# Nanobody mutations against a KSB1 thioredoxin

The starting design is a 117-residue nanobody modelled against a thioredoxin, possibly a single domain of it, from the unclassified candidate division KSB1.

Target: MAKQIEITDANFEEEVINSEIPVIIDFWAVWCGPCKMIAPIMEEFAEEYEGKIKIGKVDVDHNPNIAVKFGIRSIPTVLYFEANRRL

Starting design: QVQLQESGGGLVQAGGSLRLSCAASGSLASMDLVGWYRQAPGKQRELVAVILGPLIKYADSVKGRFTISRDNAKNTVYLQMDSLRPEDTAVYYCNAQKFGDDFPDYWGQGTQVTVSS

Every structure and binding outcome here is computed, and none is measured. Numbering runs sequentially along each chain, with no antibody scheme.

Two binder loops cover a largely hydrophobic surface. In CDR2, Leu52, Pro54 and Leu55 sit where the target helix bearing Phe45 and Tyr49 meets the strands, while binder Lys57 lies along that helix. In CDR3, Phe99 and Phe103 both touch target Ile38 and Pro76. Each step mutates the reference, meaning the best design so far.

## Step 1: Pro54Ser/Leu55Phe/Phe103Ser

Pro54 touches target Ile24, Ile53 and Tyr80, and binder Leu55 nestles among target Ile24, Phe45, Tyr49, Ile53 and Ile55. Phe103 covers target Pro34, Met37, Ile38 and Pro76. Predicted affinity decreases sharply, and no reliable pose emerges. The serines may give up hydrophobic contact while phenylalanine crowds the leucine's pocket.

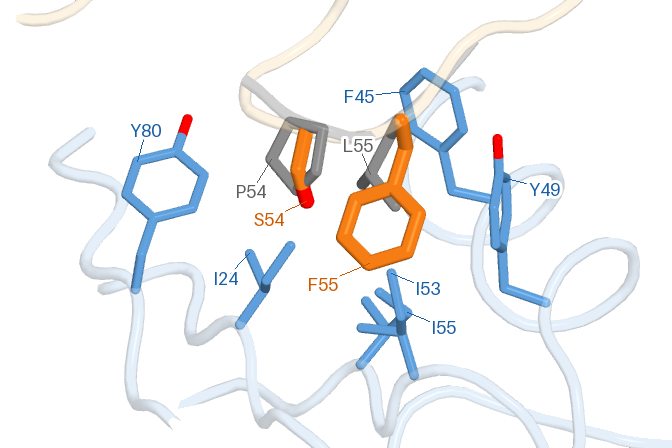
Leu55Phe and Pro54Ser overlaid on the reference pose near target Ile24, Tyr49 and Tyr80, with old side chains gray, new ones orange and target residues blue. Here and below, any dashes link polar atoms that lie close in one sampled model; the text follows the consensus of the predictions, so the two can differ.

## Step 2: Pro54Gly/Leu55Phe/Phe103Leu

The same positions change, two facing target Ile24 and one facing target Pro76. The variant underperforms badly in silico and has no settled placement. Keeping position 103 hydrophobic is not enough here, perhaps because glycine loosens CDR2 or the shared Leu55Phe fits poorly.

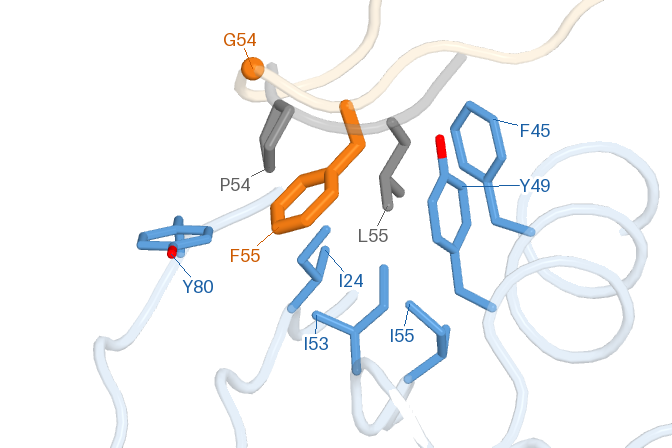
Leu55Phe and Pro54Gly near target Ile24, Phe45 and Tyr80.

## Step 3: Phe99Arg/Gly100Trp

Phe99 rests against target Ile38, Pro76 and Val78, and binder Gly100 makes a backbone-to-backbone hydrogen bond with that proline. The pair is expected to hurt greatly. The binding pose becomes uncertain, plausibly because arginine brings charge into a nonpolar patch and tryptophan obstructs the close backbone approach.

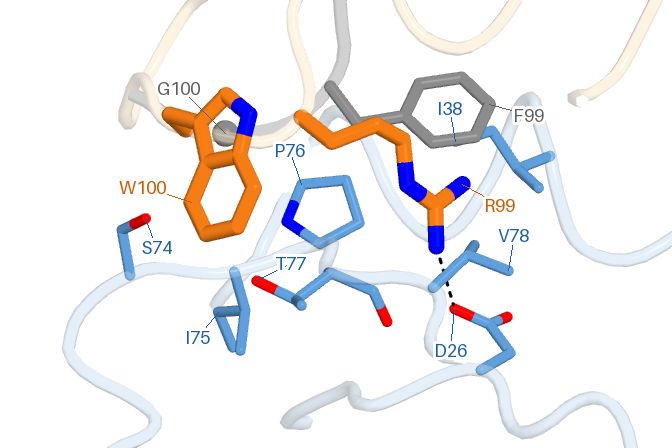
Phe99Arg/Gly100Trp near target Ile38, Pro76 and Val78.

## Step 4: Leu52Phe/Lys57Met/Asp101Phe

Leu52 contacts target Met42 and Phe45. Lys57 lies against target Ile41, Glu44 and Phe45, forming a salt bridge with the glutamate, and binder Asp101 touches target Ser74. Predicted affinity decreases steeply, leaving no dependable pose. Methionine cannot keep the salt bridge, and either new ring may be too bulky.

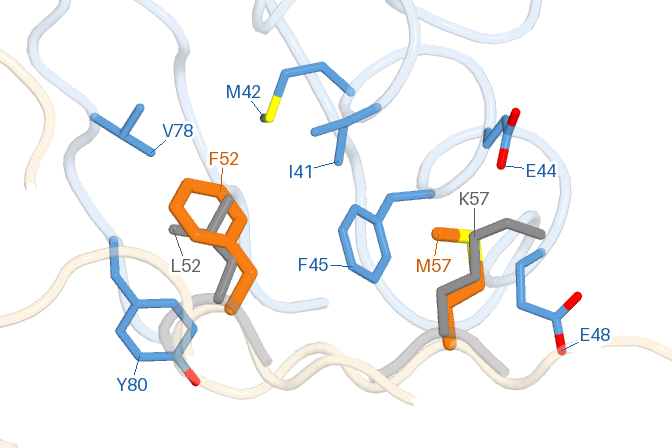
Lys57Met and Leu52Phe near target Met42, Glu44 and Phe45.

## Step 5: Leu52Met/Phe99Lys

Both original residues make nonpolar contacts: the leucine with target Met42 and Phe45, the phenylalanine with target Ile38, Pro76 and Val78. In silico the variant underperforms severely and cannot be placed with confidence. As in step 3, charge at position 99 is a likely cause, though neither step isolates it.

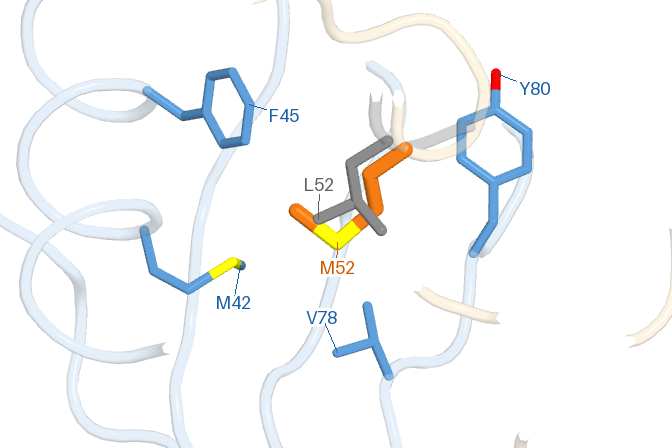
Leu52Met near target Met42, Phe45 and Val78.

## Step 6: Leu52Ile/Leu55Ile/Lys57Arg

The two leucines flank target Phe45, and the lysine pairs with target Glu44. These mutations are expected to hurt substantially. No convincing pose remains although hydrophobicity and charge are preserved, which suggests that shape matters: isoleucine branches closer to the backbone than leucine, and arginine has a broader tip than lysine.

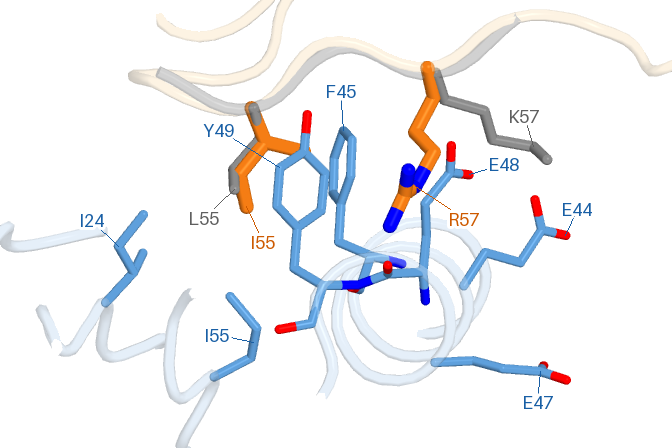
Leu55Ile and Lys57Arg overlaid on the reference pose near target Glu44, Phe45 and Tyr49.

## Step 7: Leu52Tyr/Leu55Tyr

Besides their shared contact with target Phe45, the first leucine meets target Met42 and the second reaches the strand isoleucines. Predicted affinity decreases markedly, and the complex is poorly defined. The tyrosines probably add too much bulk, along with hydroxyls that are costly to bury.

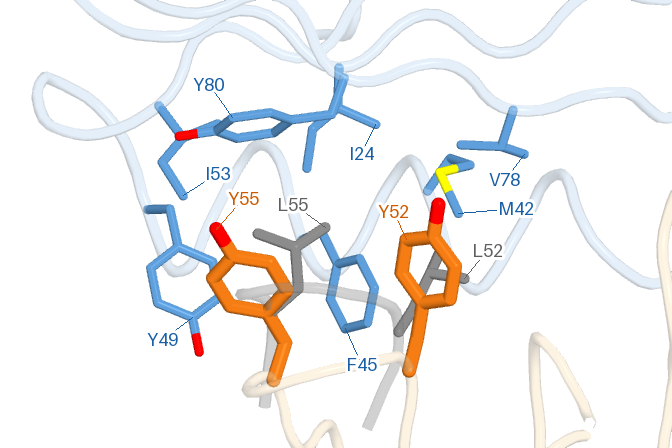
Leu52Tyr/Leu55Tyr near target Ile24, Met42 and Phe45.

## Step 8: Ile56Thr/Lys57His

Ile56 hydrogen-bonds to target Tyr49 through its backbone, and binder Lys57 holds the salt bridge to target Glu44. The variant outperforms the reference in silico and replaces it.

Thr56 keeps the backbone bond and adds a hydrogen bond to target Tyr49. His57 gives up the salt bridge and target Ile41, but lies against target Glu44, Phe45 and Glu48 and hydrogen-bonds to the last. Binder Phe103 loses target Met37. The new bonds along the helix may outweigh these losses, though neither mutation can be credited alone.

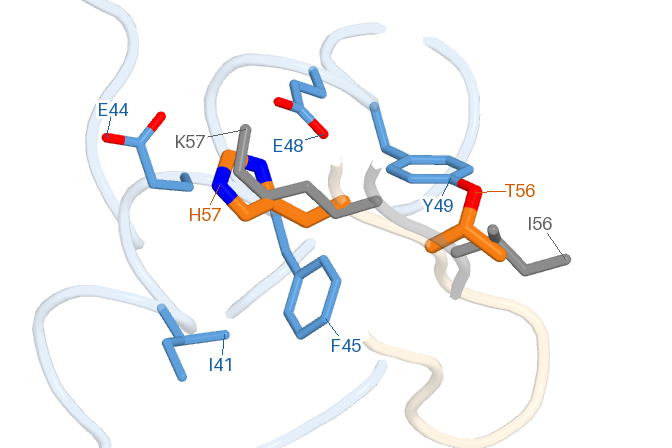
Ile56Thr/Lys57His near target Glu44, Glu48 and Tyr49.

## Step 9: Val50Ala/Pro54Thr/Asp101Tyr

Val50 grazes target Ile41 and Phe45. Pro54 now sits on target Ile24 and Tyr80, and binder Asp101 on target Ser74. The combination is expected to hurt badly.

Ala50 remains marginal, Thr54 only skims target Tyr49, and binder Tyr101 hardly reaches target Ser74. Despite some gains elsewhere, binder Leu55 loses target Ile55 and binder Thr56 loses its added bond. Removing the proline may unsettle CDR2.

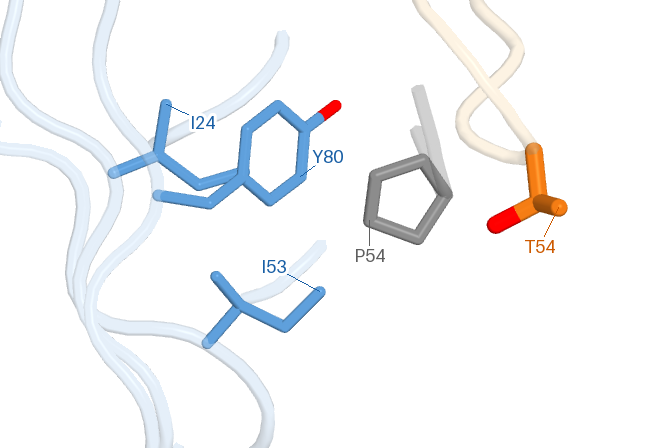
Pro54Thr near target Ile24, Ile53 and Tyr80.

## Step 10: Gly53Asp/Tyr58Arg

Gly53 brushes target Tyr80, and binder Tyr58 brushes target Glu48. Predicted affinity decreases. Asp53 finds no lasting contact, and Arg58 stays peripheral without forming a salt bridge. Other contacts shift in both directions and do not clearly explain the result.

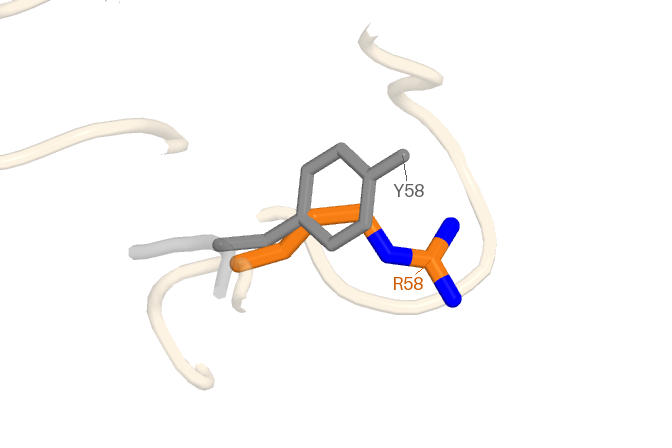
Tyr58Arg, with no target residue near enough to draw.

## Step 11: Leu52Ile/Tyr58Ile

Leu52 leans on target Met42 and Phe45, whereas binder Tyr58 scarcely meets target Glu48. The variant underperforms heavily in silico, with no trustworthy pose. Leu52Ile also appears in step 6, so its branching may fit poorly, although the tyrosine could matter for supporting the loop.

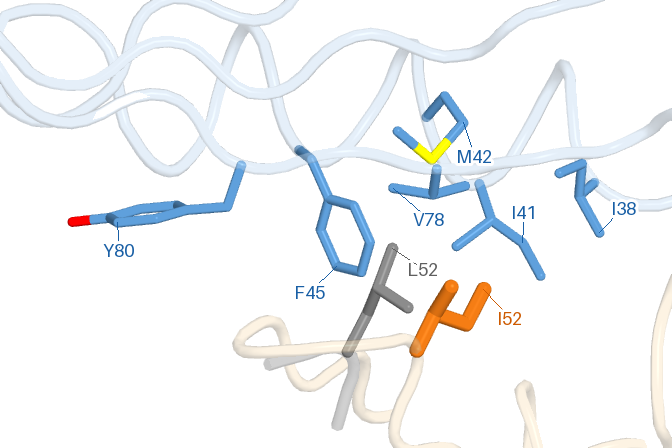
Leu52Ile near target Met42, Phe45 and Val78.

## Step 12: Pro54Ile/His57Gly/Gly100Ile

The proline contacts target Ile24 and Tyr80, the histidine bonds to target Glu48, and the glycine bonds to target Pro76. Predicted affinity decreases greatly, and the binder's placement is unresolved. Stripping the side chain from position 57 while adding bulk in both loops probably disturbs several anchors together.

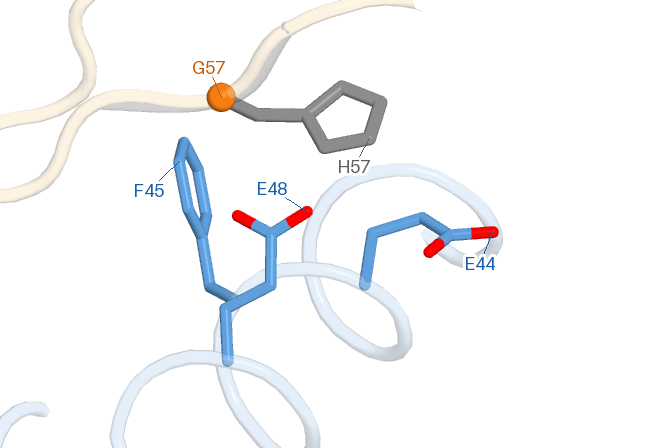
His57Gly overlaid on the reference pose near target Glu44, Phe45 and Glu48.

## Step 13: Tyr58Thr/Gly100Glu/Asp101Phe

Tyr58 lightly touches target Glu48, while binder Gly100 and Asp101 engage target Pro76 and Ser74, respectively. The set is expected to hurt severely. Thr58 keeps a glancing contact, but neither Glu100 nor Phe101 holds the target steadily. The lost backbone bond suggests that position 100 has little room for a side chain.

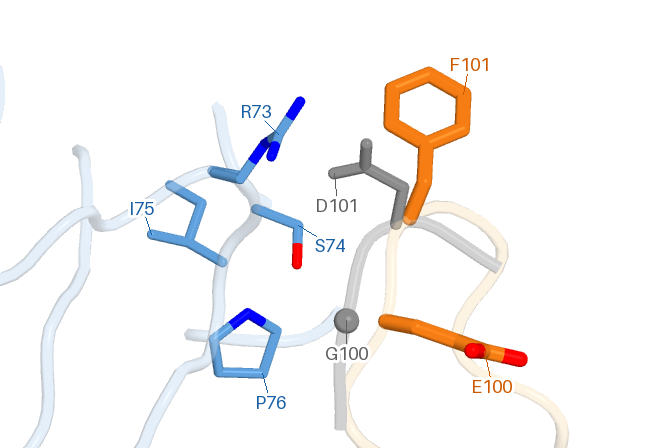
Gly100Glu and Asp101Phe near target Ser74 and Pro76.

## Step 14: Thr56Ala/Tyr58Arg/Phe99Trp

The threonine bonds to target Tyr49, the tyrosine grazes target Glu48, and the phenylalanine covers target Ile38, Pro76 and Val78. This variant underperforms in silico.

Ala56 retains only the backbone bond, and Arg58 remains marginal. Trp99 keeps the old contacts and adds target Met42. Other contacts appear too, but binder Pro54 loses target Ile24 and binder Leu55 loses target Ile55. The missing hydroxyl or a shift caused by the larger ring could be responsible, as could Tyr58Arg, shared with step 10.

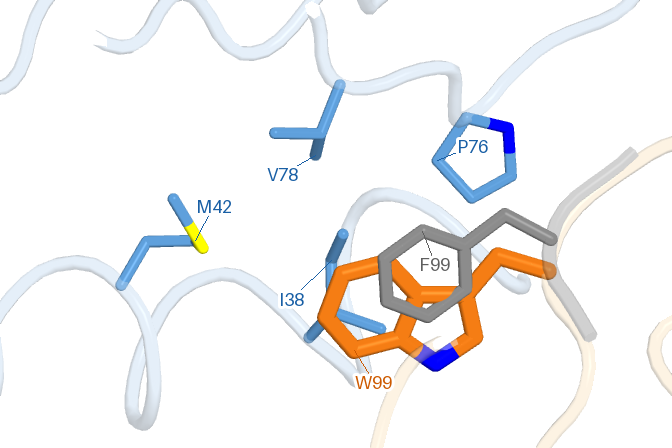
Phe99Trp near target Ile38, Met42, Pro76 and Val78.

## Step 15: Lys98Ala/Asp102Glu/Pro104Glu

None of these CDR3 residues touches the target consistently. Predicted affinity increases, and the variant becomes the reference.

The replacements make no steady contact either. Binder Gly100 switches its backbone bond from target Pro76 to target Ser74, which binder Asp101 releases. Binder Leu33 and Val50 settle against target Ile41 and Phe45, respectively. The effect seems indirect, perhaps through loop shape or charge, and cannot be assigned to one mutation.

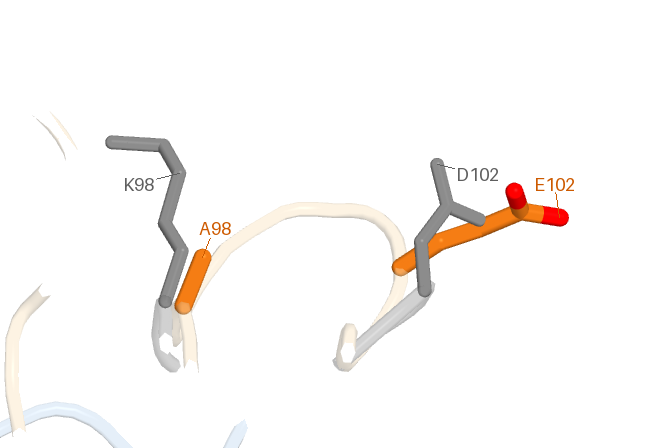
Lys98Ala and Asp102Glu, with no target residue near enough to draw.

## Step 16: Leu33Val/His57Thr/Phe103Ile

Leu33, in CDR1, meets target Ile41. His57 rests on target Glu44 and Phe45 and bonds to target Glu48. Phe103 now covers target Pro34, Met37 and Pro76. The mutations are expected to hurt greatly, and no clear pose results. The smaller, beta-branched replacements may fail to reach these partners.

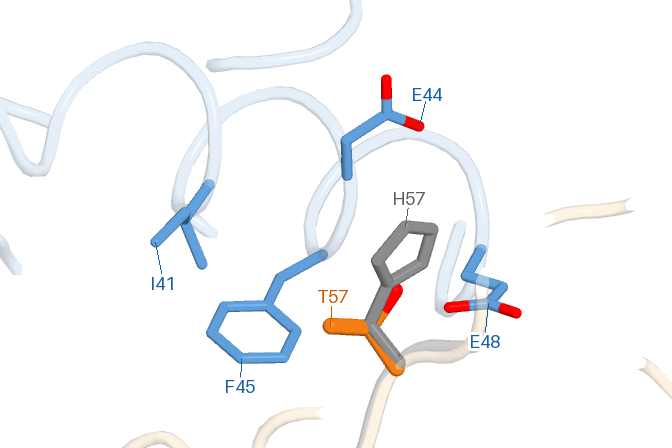
His57Thr overlaid on the reference pose near target Glu44, Phe45 and Glu48.

## Final design: Ile56Thr/Lys57His/Lys98Ala/Asp102Glu/Pro104Glu

The best design carries the mutations of steps 8 and 15 and outperforms the start in silico. Its confidently predicted interface also involves the binder framework: Leu47 touches target Ile41, and binder Lys63 forms a salt bridge with target Glu48.

Final sequence: QVQLQESGGGLVQAGGSLRLSCAASGSLASMDLVGWYRQAPGKQRELVAVILGPLTHYADSVKGRFTISRDNAKNTVYLQMDSLRPEDTAVYYCNAQAFGDEFEDYWGQGTQVTVSS

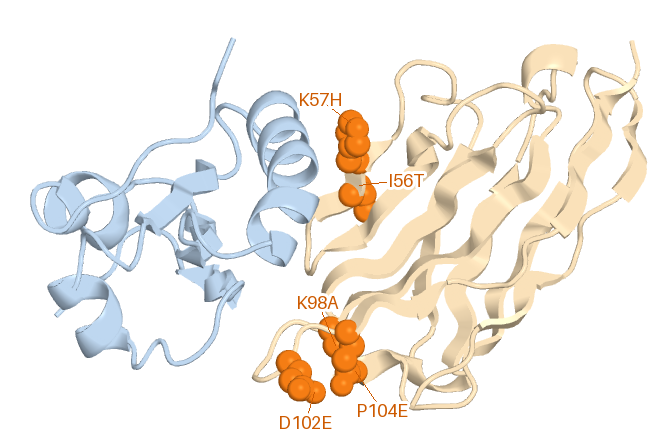
The final complex, with the target pale blue, the binder pale orange and side chains that differ from the start as orange spheres.

## What this target wants from a binder

Every step combines mutations, so preferences at single positions are inferences. The predictions favor a closely fitted hydrophobic core: binder Leu52, Pro54 and Leu55 around target Phe45 and Ile24, with binder Phe99 and Phe103 around target Pro76. Along the helix they favor hydrogen-bonding side chains, with binder Thr56 and His57 facing target Tyr49 and Glu48.

They also favor glycine at binder position 100, where the backbone bonds to the target loop, and the combination of Ala98, Glu102 and Glu104 in the noncontacting part of CDR3. They argue against aromatic or beta-branched replacements for Leu52 and Leu55, loss of Pro54, positive charge at 99, bulk at 100 and smaller side chains at 103.